The target is an AsnC family transcriptional regulator.

Target sequence: MHTLDDTDKQLLNLLQDDATLPLKTLAERLNISTATAQRRINALTTQKIIARQVAIVDPVKVGHQLTVIVMVKMLHSNTSMQQRFERLMAAQNSVTSCYEISGDYDFILLVNSKNMQDYHAFTRQWLTSENNVAQFNSQFAMNFIKSGTKITLD

Starting minibinder: PSLEEEAGLSARLLRHIAENIESTERKLKKSSSEERRKMYRRHLRFLRNSFPEILEDYQETLRKMQ

Backbone model:
Amino acid sequence: MHTLDDTDKQLLNLLQDDATLPLKTLAERLNISTATAQRRINALTTQKIIARQVAIVDPVKVGHQLTVIVMVKMLHSNTSMQQRFERLMAAQNSVTSCYEISGDYDFILLVNSKNMQDYHAFTRQWLTSENNVAQFNSQFAMNFIKSGTKITLD
Amino acid sequence: PSLEEEAGLSARLLRHIAENIESTERKLKKSSSEERRKMYRRHLRFLRNSFPEILEDYQETLRKMQ
């Protein structure tokens, strides 16, 4: 795995702010040729350093009123049952993030719902003992101060 | 899930809503920022409007258990 040089870091910073920047603009800002910029982007993509390129949607503007931070505790620590829960959460469109964590809880979920009834339905269907859930806690987000994905490189 | 588990899930969500209402009320009382106060009041309206809906689901589950 190759070490990122300063040009790669600056390229990644620019692309994380706006992946639609024209190649010419990227090359000019980095003081490199367009051919070099293209080769670097291709290499970063092949290496999966650029993992995905996606649009970011404001959930409120599309009628999704509720973002819930959910702390989940498993009933049993059996690997097979935990992996089943992981696969179930990964498959749910309303689960925008799922992290296995250390401490008193086993997972954190970020759940996006249209309203409280949709969230209630999610909990009743998925956060059950049948799916290895012992307990969970719901925290309802009220202000989105910063909710980006950028990893700034220096 | 069983009716008992469904009742438990509804009761848990009601508790979570109530706890979030209390926490938001405390923030509103302490805040001098009008922008933040507007946001807390909006959040409280949302939570308070949600509570009766979940309460009805809980009560219906309890009736089915009788």
């Amino acid at each position: 795995m190759h070490t990122l040089d300063d040009t790669d870091k600056q390229l990644l910073n620019l692309l994380q702010d706006d992946a639609t920047l024209p190649l010419k603009t990227l090359a000019e800002r980095l003081n490199i040729s367009t051919a070099t910029a293209q080769r670097r982007i291709n290499a970063l993509t092949t290496q999966k350093i650029i993992a995905r390129q996606v649009a970011i949607v404001d959930p409120v503007k599309v009628g999704h009123q509720l973002t819930v931070i959910v702390m989940v505790k498993m009933l049993h620590s059996n690997t097979s049952m935990q992996q089943r829960f992981e696969r179930l959460m990964a498959a749910q469109n309303s689960v925008t993030s799922c992290y296995e964590i250390s401490g008193d809880y086993d997972f954190i979920l970020l759940v996006n719902s249209k309203n409280m009834q949709d969230y209630h339905a999610f909990t009743r269907q998925w956060l059950t003992s049948e799916n290895n859930v012992a307990q969970f806690n719901s925290q309802f987000a009220m202000n989105f101060i910063k909710s980006g994905t950028k990893i700034t490189l220096d | 899930p069983s009716l008992e588990e469904e009742a438990g899930l509804s009761a848990r969500l009601l508790r979570h809503i109530a706890e979030n209402i209390e926490s938001t009320e405390r923030k509103l009382k302490k805040s001098s920022s009008e922008e933040r106060r507007k946001m807390y009041r909006r959040h409280l309206r949302f939570l308070r409007n949600s509570f009766p809906e979940i309460l009805e689901d809980y009560q219906e589950t309890l009736r089915k258990m009788q």

No experiment stands behind the structures or binding outcomes described here; all are computed predictions.

## Variant 1: E5A

Q: What is the predicted binding consequence of E5A?

A: Decline. Glu5, in the binder's first helix, hydrogen-bonds to both the backbone and side chain of Ser129 in a target loop. Alanine can make neither bond and finds no lasting contact, which probably explains the loss. The starting design remains the template, the best design so far, on which each new variant is built.

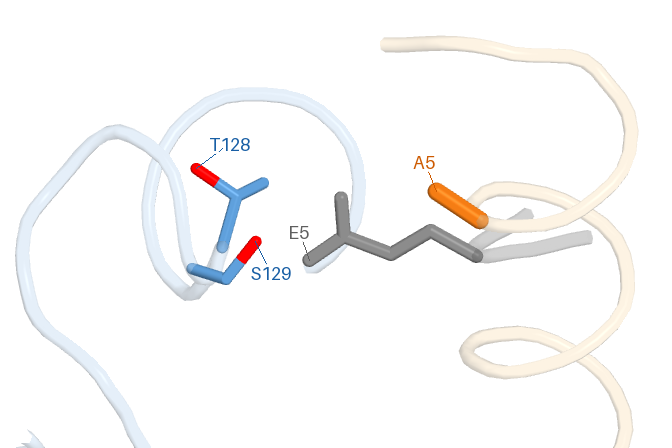
E5A beside target Thr128 and Ser129, with the old side chain in gray, the new one in orange and target residues in blue. Only one of the repeated predictions is pictured each time, with dashes for its possible hydrogen bonds; the text follows the consensus of the predictions, so the two can differ.

## Variant 2: S50Q

Q: If S50Q were made, would binding suffer?

A: Yes, predicted binding suffers. Ser50, in the binder's second helix, rests against target Met116. Glutamine cannot be placed reliably, so crowding by the longer side chain is only a possible explanation. Ser50 stays.

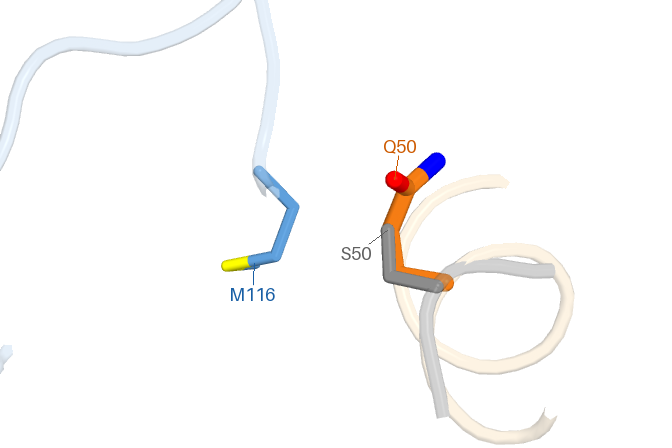
S50Q beside target Met116.

## Variant 3: H16N

Q: Does H16N improve complementarity with the target?

A: Yes, predicted binding improves. In the first helix, Asn16 keeps histidine's hydrogen bonds to the backbone and side chain of Ser138 on a target strand. It still touches target Asn137 but gives up Phe136 and Phe140. Nearby, binder Arg12 gains contact with target Gln135, while binder Leu9 loses target Phe136. The smaller amide may supply the same bonds with an easier fit. H16N enters the template.

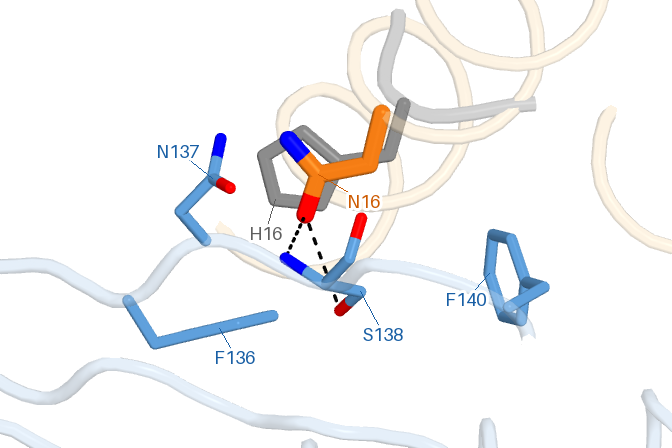
H16N with target Phe136, Asn137, Ser138 and Phe140.

## Variant 4: S10T

Q: Which word describes the expected effect of S10T on binding?

A: Improvement. Threonine preserves this first-helix position's hydrogen bond to His120, on a target helix, and also packs against that residue. Its extra methyl group probably adds contact without sacrificing the hydroxyl. S10T is carried forward.

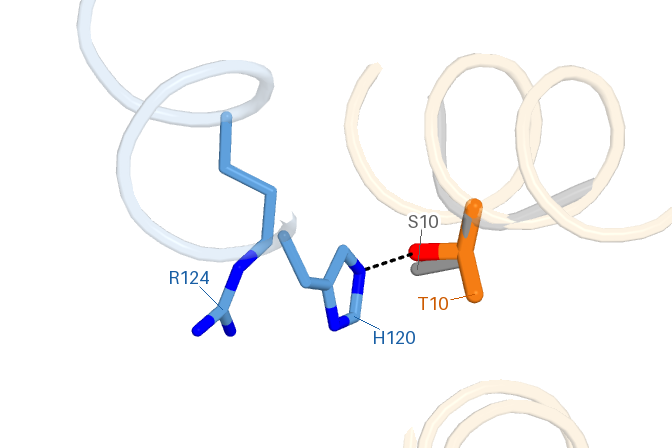
S10T with target His120 and Arg124.

## Variant 5: N16Y

Q: Would binding suffer if N16Y were made?

A: Yes, it is predicted to suffer badly. Binder Asn16 lies against the target strand and bonds to Ser138. A bulky tyrosine ring may not fit there, though its modelled position is too uncertain to show this. The template keeps Asn16.

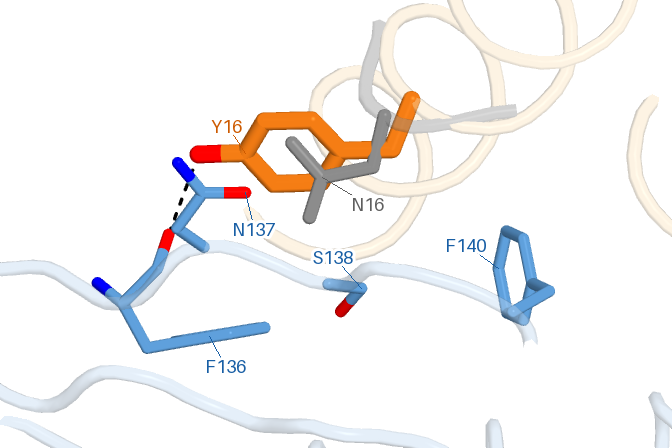
N16Y with target Phe136, Asn137, Ser138 and Phe140.

## Variant 6: E5K, N16H, N20M

Q: Do E5K, N16H and N20M together improve the fit to the target?

A: No, predicted binding worsens sharply. All three original first-helix residues hydrogen-bond to target backbone: Glu5 to Ser129, Asn16 to Ser138, and Asn20 to Ser138 and Phe140. None of the replacements can be positioned with confidence. Disruption of these bonds is plausible, but no single mutation can be blamed for the whole drop. The template is unchanged.

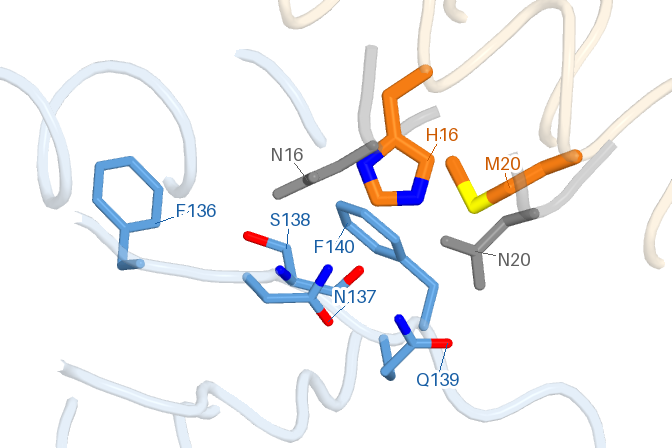
N16H and N20M along target residues Phe136 to Phe140.

## Variant 7: E6S

Q: What effect is E6S predicted to have on binding?

A: None, or nearly so. Glu6 in the first helix lies against target Arg124 and forms a salt bridge with it, whereas serine only grazes it. The bridge seems to contribute little, as often happens when water competes for surface charges. The template retains Glu6.

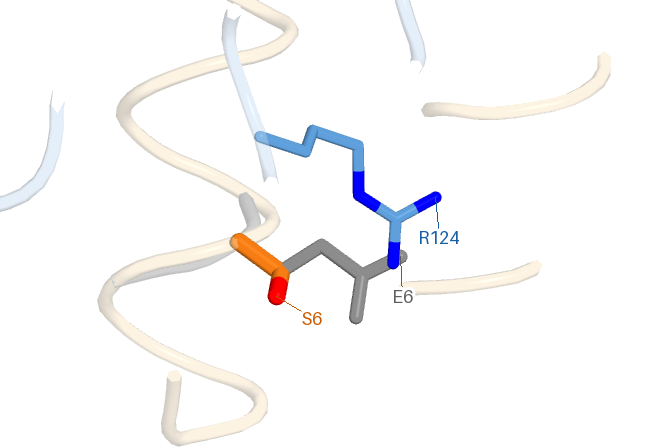
E6S beside target Arg124.

## Variant 8: L9F

Q: If L9F were made, would binding be harmed?

A: Yes, computed binding falls steeply. Leu9 in the first helix packs against target Arg124, while phenylalanine meets target Thr128 instead. Binder Glu5 loses its bond to the backbone of target Ser129, although binder Phe46 gains contact with target Met116. The larger ring may disturb how the helix sits against the loop. Leu9 stays.

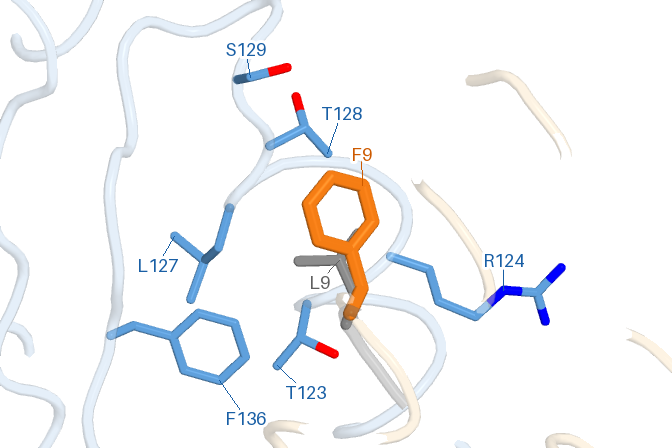
L9F among target residues including Arg124, Thr128, Ser129 and Phe136.

## Variant 9: L13F, E19L, M39V

Q: Do L13F, E19L and M39V improve complementarity at the interface?

A: No, predicted binding is much worse. In the first helix, Phe13 keeps leucine's target partners Met116, Tyr119 and His120, while Leu19 loses glutamate's faint contact with target Asn137. In the second, Val39 still meets target Met142 and Asn143.

Elsewhere, binder Arg12 parts from target Gln135 and Phe136, and binder Asn16 from target Asn137, while binder Phe46 gains target Met116. Extra bulk at position 13 might push the helix off the strand, but the mutations' effects cannot be separated. None is kept.

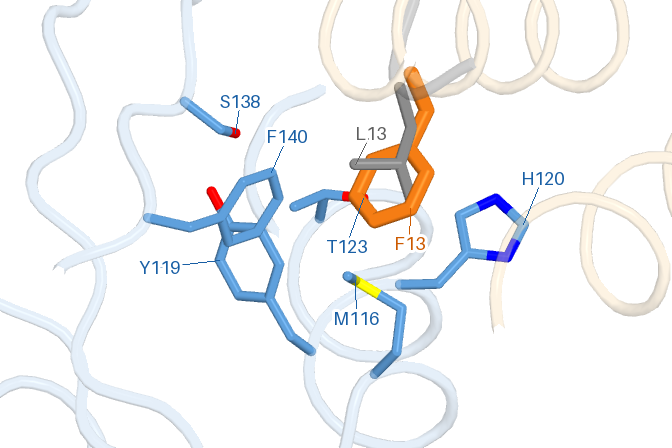
L13F among target residues including Met116, Tyr119 and His120.

## Variant 10: R12Q, P52G, D57F

Q: What verdict sums up the predicted binding consequence of R12Q, P52G and D57F?

A: Improvement. In the first helix, Gln12 keeps arginine's contacts with target Gln135 and Phe136 and adds a hydrogen bond to the Phe136 backbone. In the second, Phe57 gives up aspartate's hydrogen bonds to target Gln117 and His120, but lies against both His120 and Arg124. Binder position 52 makes no lasting target contact as proline or glycine, and binder Phe46 gains target Met116.

The new backbone bond and the broad aromatic face may both help, though this variant isolates neither. All three mutations join the template.

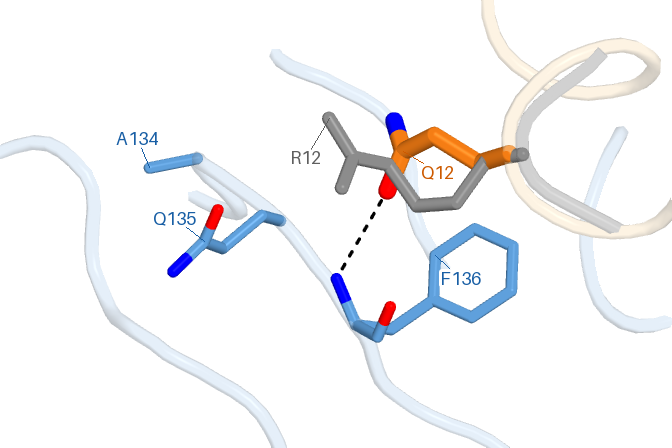
R12Q with target Ala134, Gln135 and Phe136.

## Variant 11: F57M

Q: Would F57M make binding suffer?

A: Yes, modelled binding weakens. Methionine at this second-helix position still touches target His120, but exchanges Arg124 for Gln117. A flat ring probably suits the flat histidine and arginine groups better than a flexible chain does. Phe57 stays.

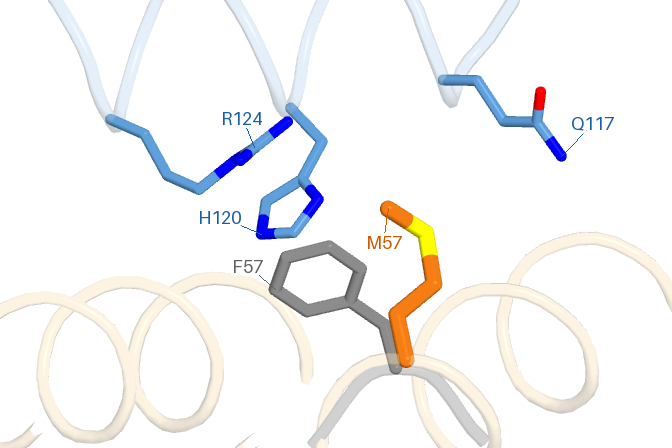
F57M with target Gln117, His120 and Arg124.

## Variant 12: F57Y

Q: Does F57Y improve the match to the target?

A: No, predicted binding is about the same. Tyrosine preserves the ring's contacts with target His120 and Arg124 and adds a hydrogen bond to Arg124. The ring appears to be what matters, and the new bond may only repay the cost of taking the hydroxyl out of water. The template keeps Phe57.

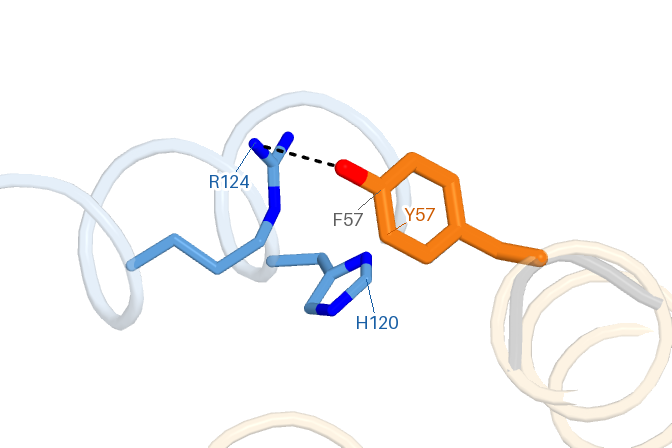
F57Y with target His120 and Arg124.

## Variant 13: H43I

Q: What does H43I mean for predicted binding?

A: Decline. His43 in the second helix touches target Phe140 and Met142 and hydrogen-bonds to the Phe140 backbone. Isoleucine has no polar side-chain atoms and keeps only the Met142 contact. Losing the hold on Phe140 is the likely cost, and His43 stays.

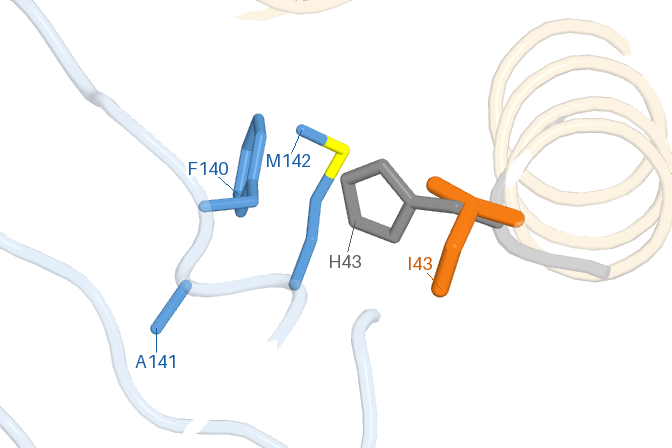
H43I with target Phe140, Ala141 and Met142.

## Variant 14: M39Q, F46D, F57D

Q: If M39Q, F46D and F57D were made, would binding suffer?

A: Yes, it is expected to weaken. All three lie in the second helix. Gln39 hydrogen-bonds to target Asn143, where methionine simply packed. Asp46 loses phenylalanine's contacts with target Leu66 and Met116. Asp57 regains bonds to target Gln117 and His120 but leaves Arg124. The added polar bonds apparently fail to make up for two lost rings, though each mutation's share is unknown. The template stands.

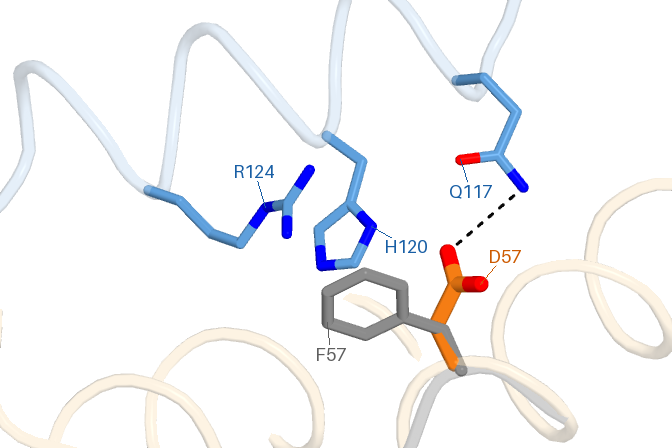
F57D with target Gln117, His120 and Arg124.

## Variant 15: E5S

Q: Does E5S improve complementarity with the target?

A: No, predicted binding worsens. Like alanine, serine loses both bonds from this first-helix position to target Ser129. Being polar seems insufficient without glutamate's reach or charge. Glu5 stays.

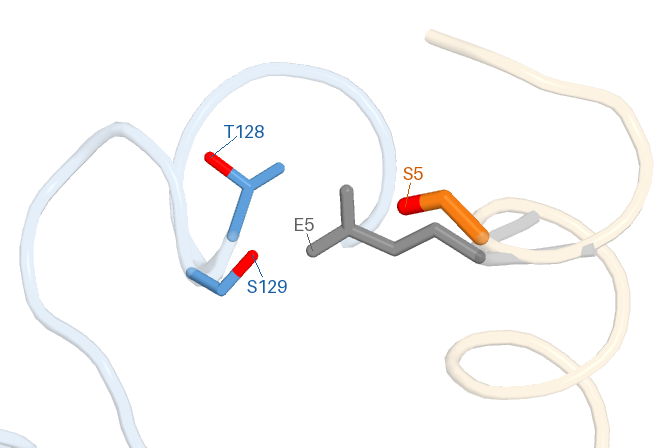
E5S beside target Thr128 and Ser129.

## Variant 16: Q12W, L13Q, N16S

Q: Which word captures the predicted binding effect of Q12W, L13Q and N16S?

A: Decline, and a large one. Along the first helix, Trp12 still touches target Gln135 and Phe136 but loses the backbone bond. Gln13 gains hydrogen bonds to target His120 and Ser138 but loses Met116, as does binder Phe46. Ser16 keeps the bond to the backbone of target Ser138, while losing the side-chain bond and the Asn137 contact. Poorer strand bonding and a polar group in a largely hydrophobic site may both contribute. None of these mutations is kept.

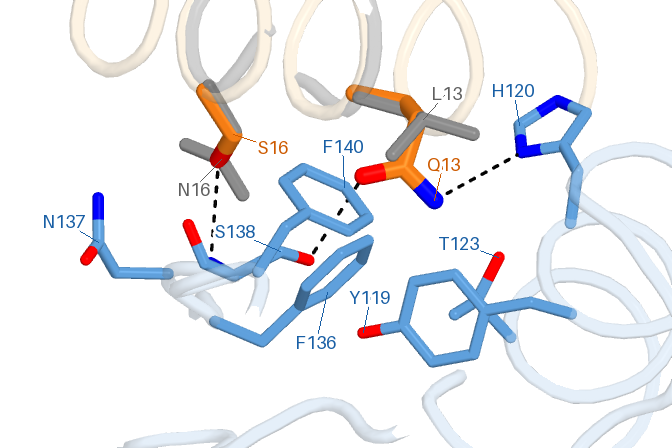
L13Q and N16S among target residues including Tyr119, His120, Asn137 and Ser138.

## What the predictions favor

The best design overall is variant 10, which carries S10T, R12Q, H16N, P52G and D57F. It is predicted to bind far better than the starting design, and its interface is modelled with confidence.

Final sequence: PSLEEEAGLTAQLLRNIAENIESTERKLKKSSSEERRKMYRRHLRFLRNSFGEILEFYQETLRKMQ

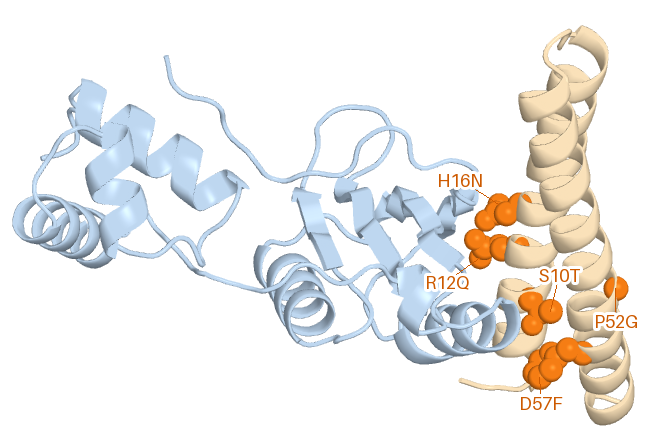
The final complex, with the target in pale blue, the binder in pale orange and side chains that differ from the start as orange spheres.

Along the target strand from Gln135 to Phe140, the predictions favor polar side chains that hydrogen-bond to its backbone. Single mutations support binder Asn16 and His43, while the evidence for Gln12 and Asn20 comes only from combined changes. At target Ser129, they favor the long, acidic binder Glu5 over shorter residues.

Against the target helix, they favor leucine at binder position 9, threonine at 10, the small serine at 50, and phenylalanine or tyrosine at 57. Binder Leu13 and Phe46 provide hydrophobic cover for target Met116, though neither is tested alone. The salt bridge from binder Glu6 appears dispensable.

The predictions argue against large rings at binder positions 9 and 16, against giving up bonds to the target backbone and, more tentatively, against trading hydrophobic packing for extra polar contacts.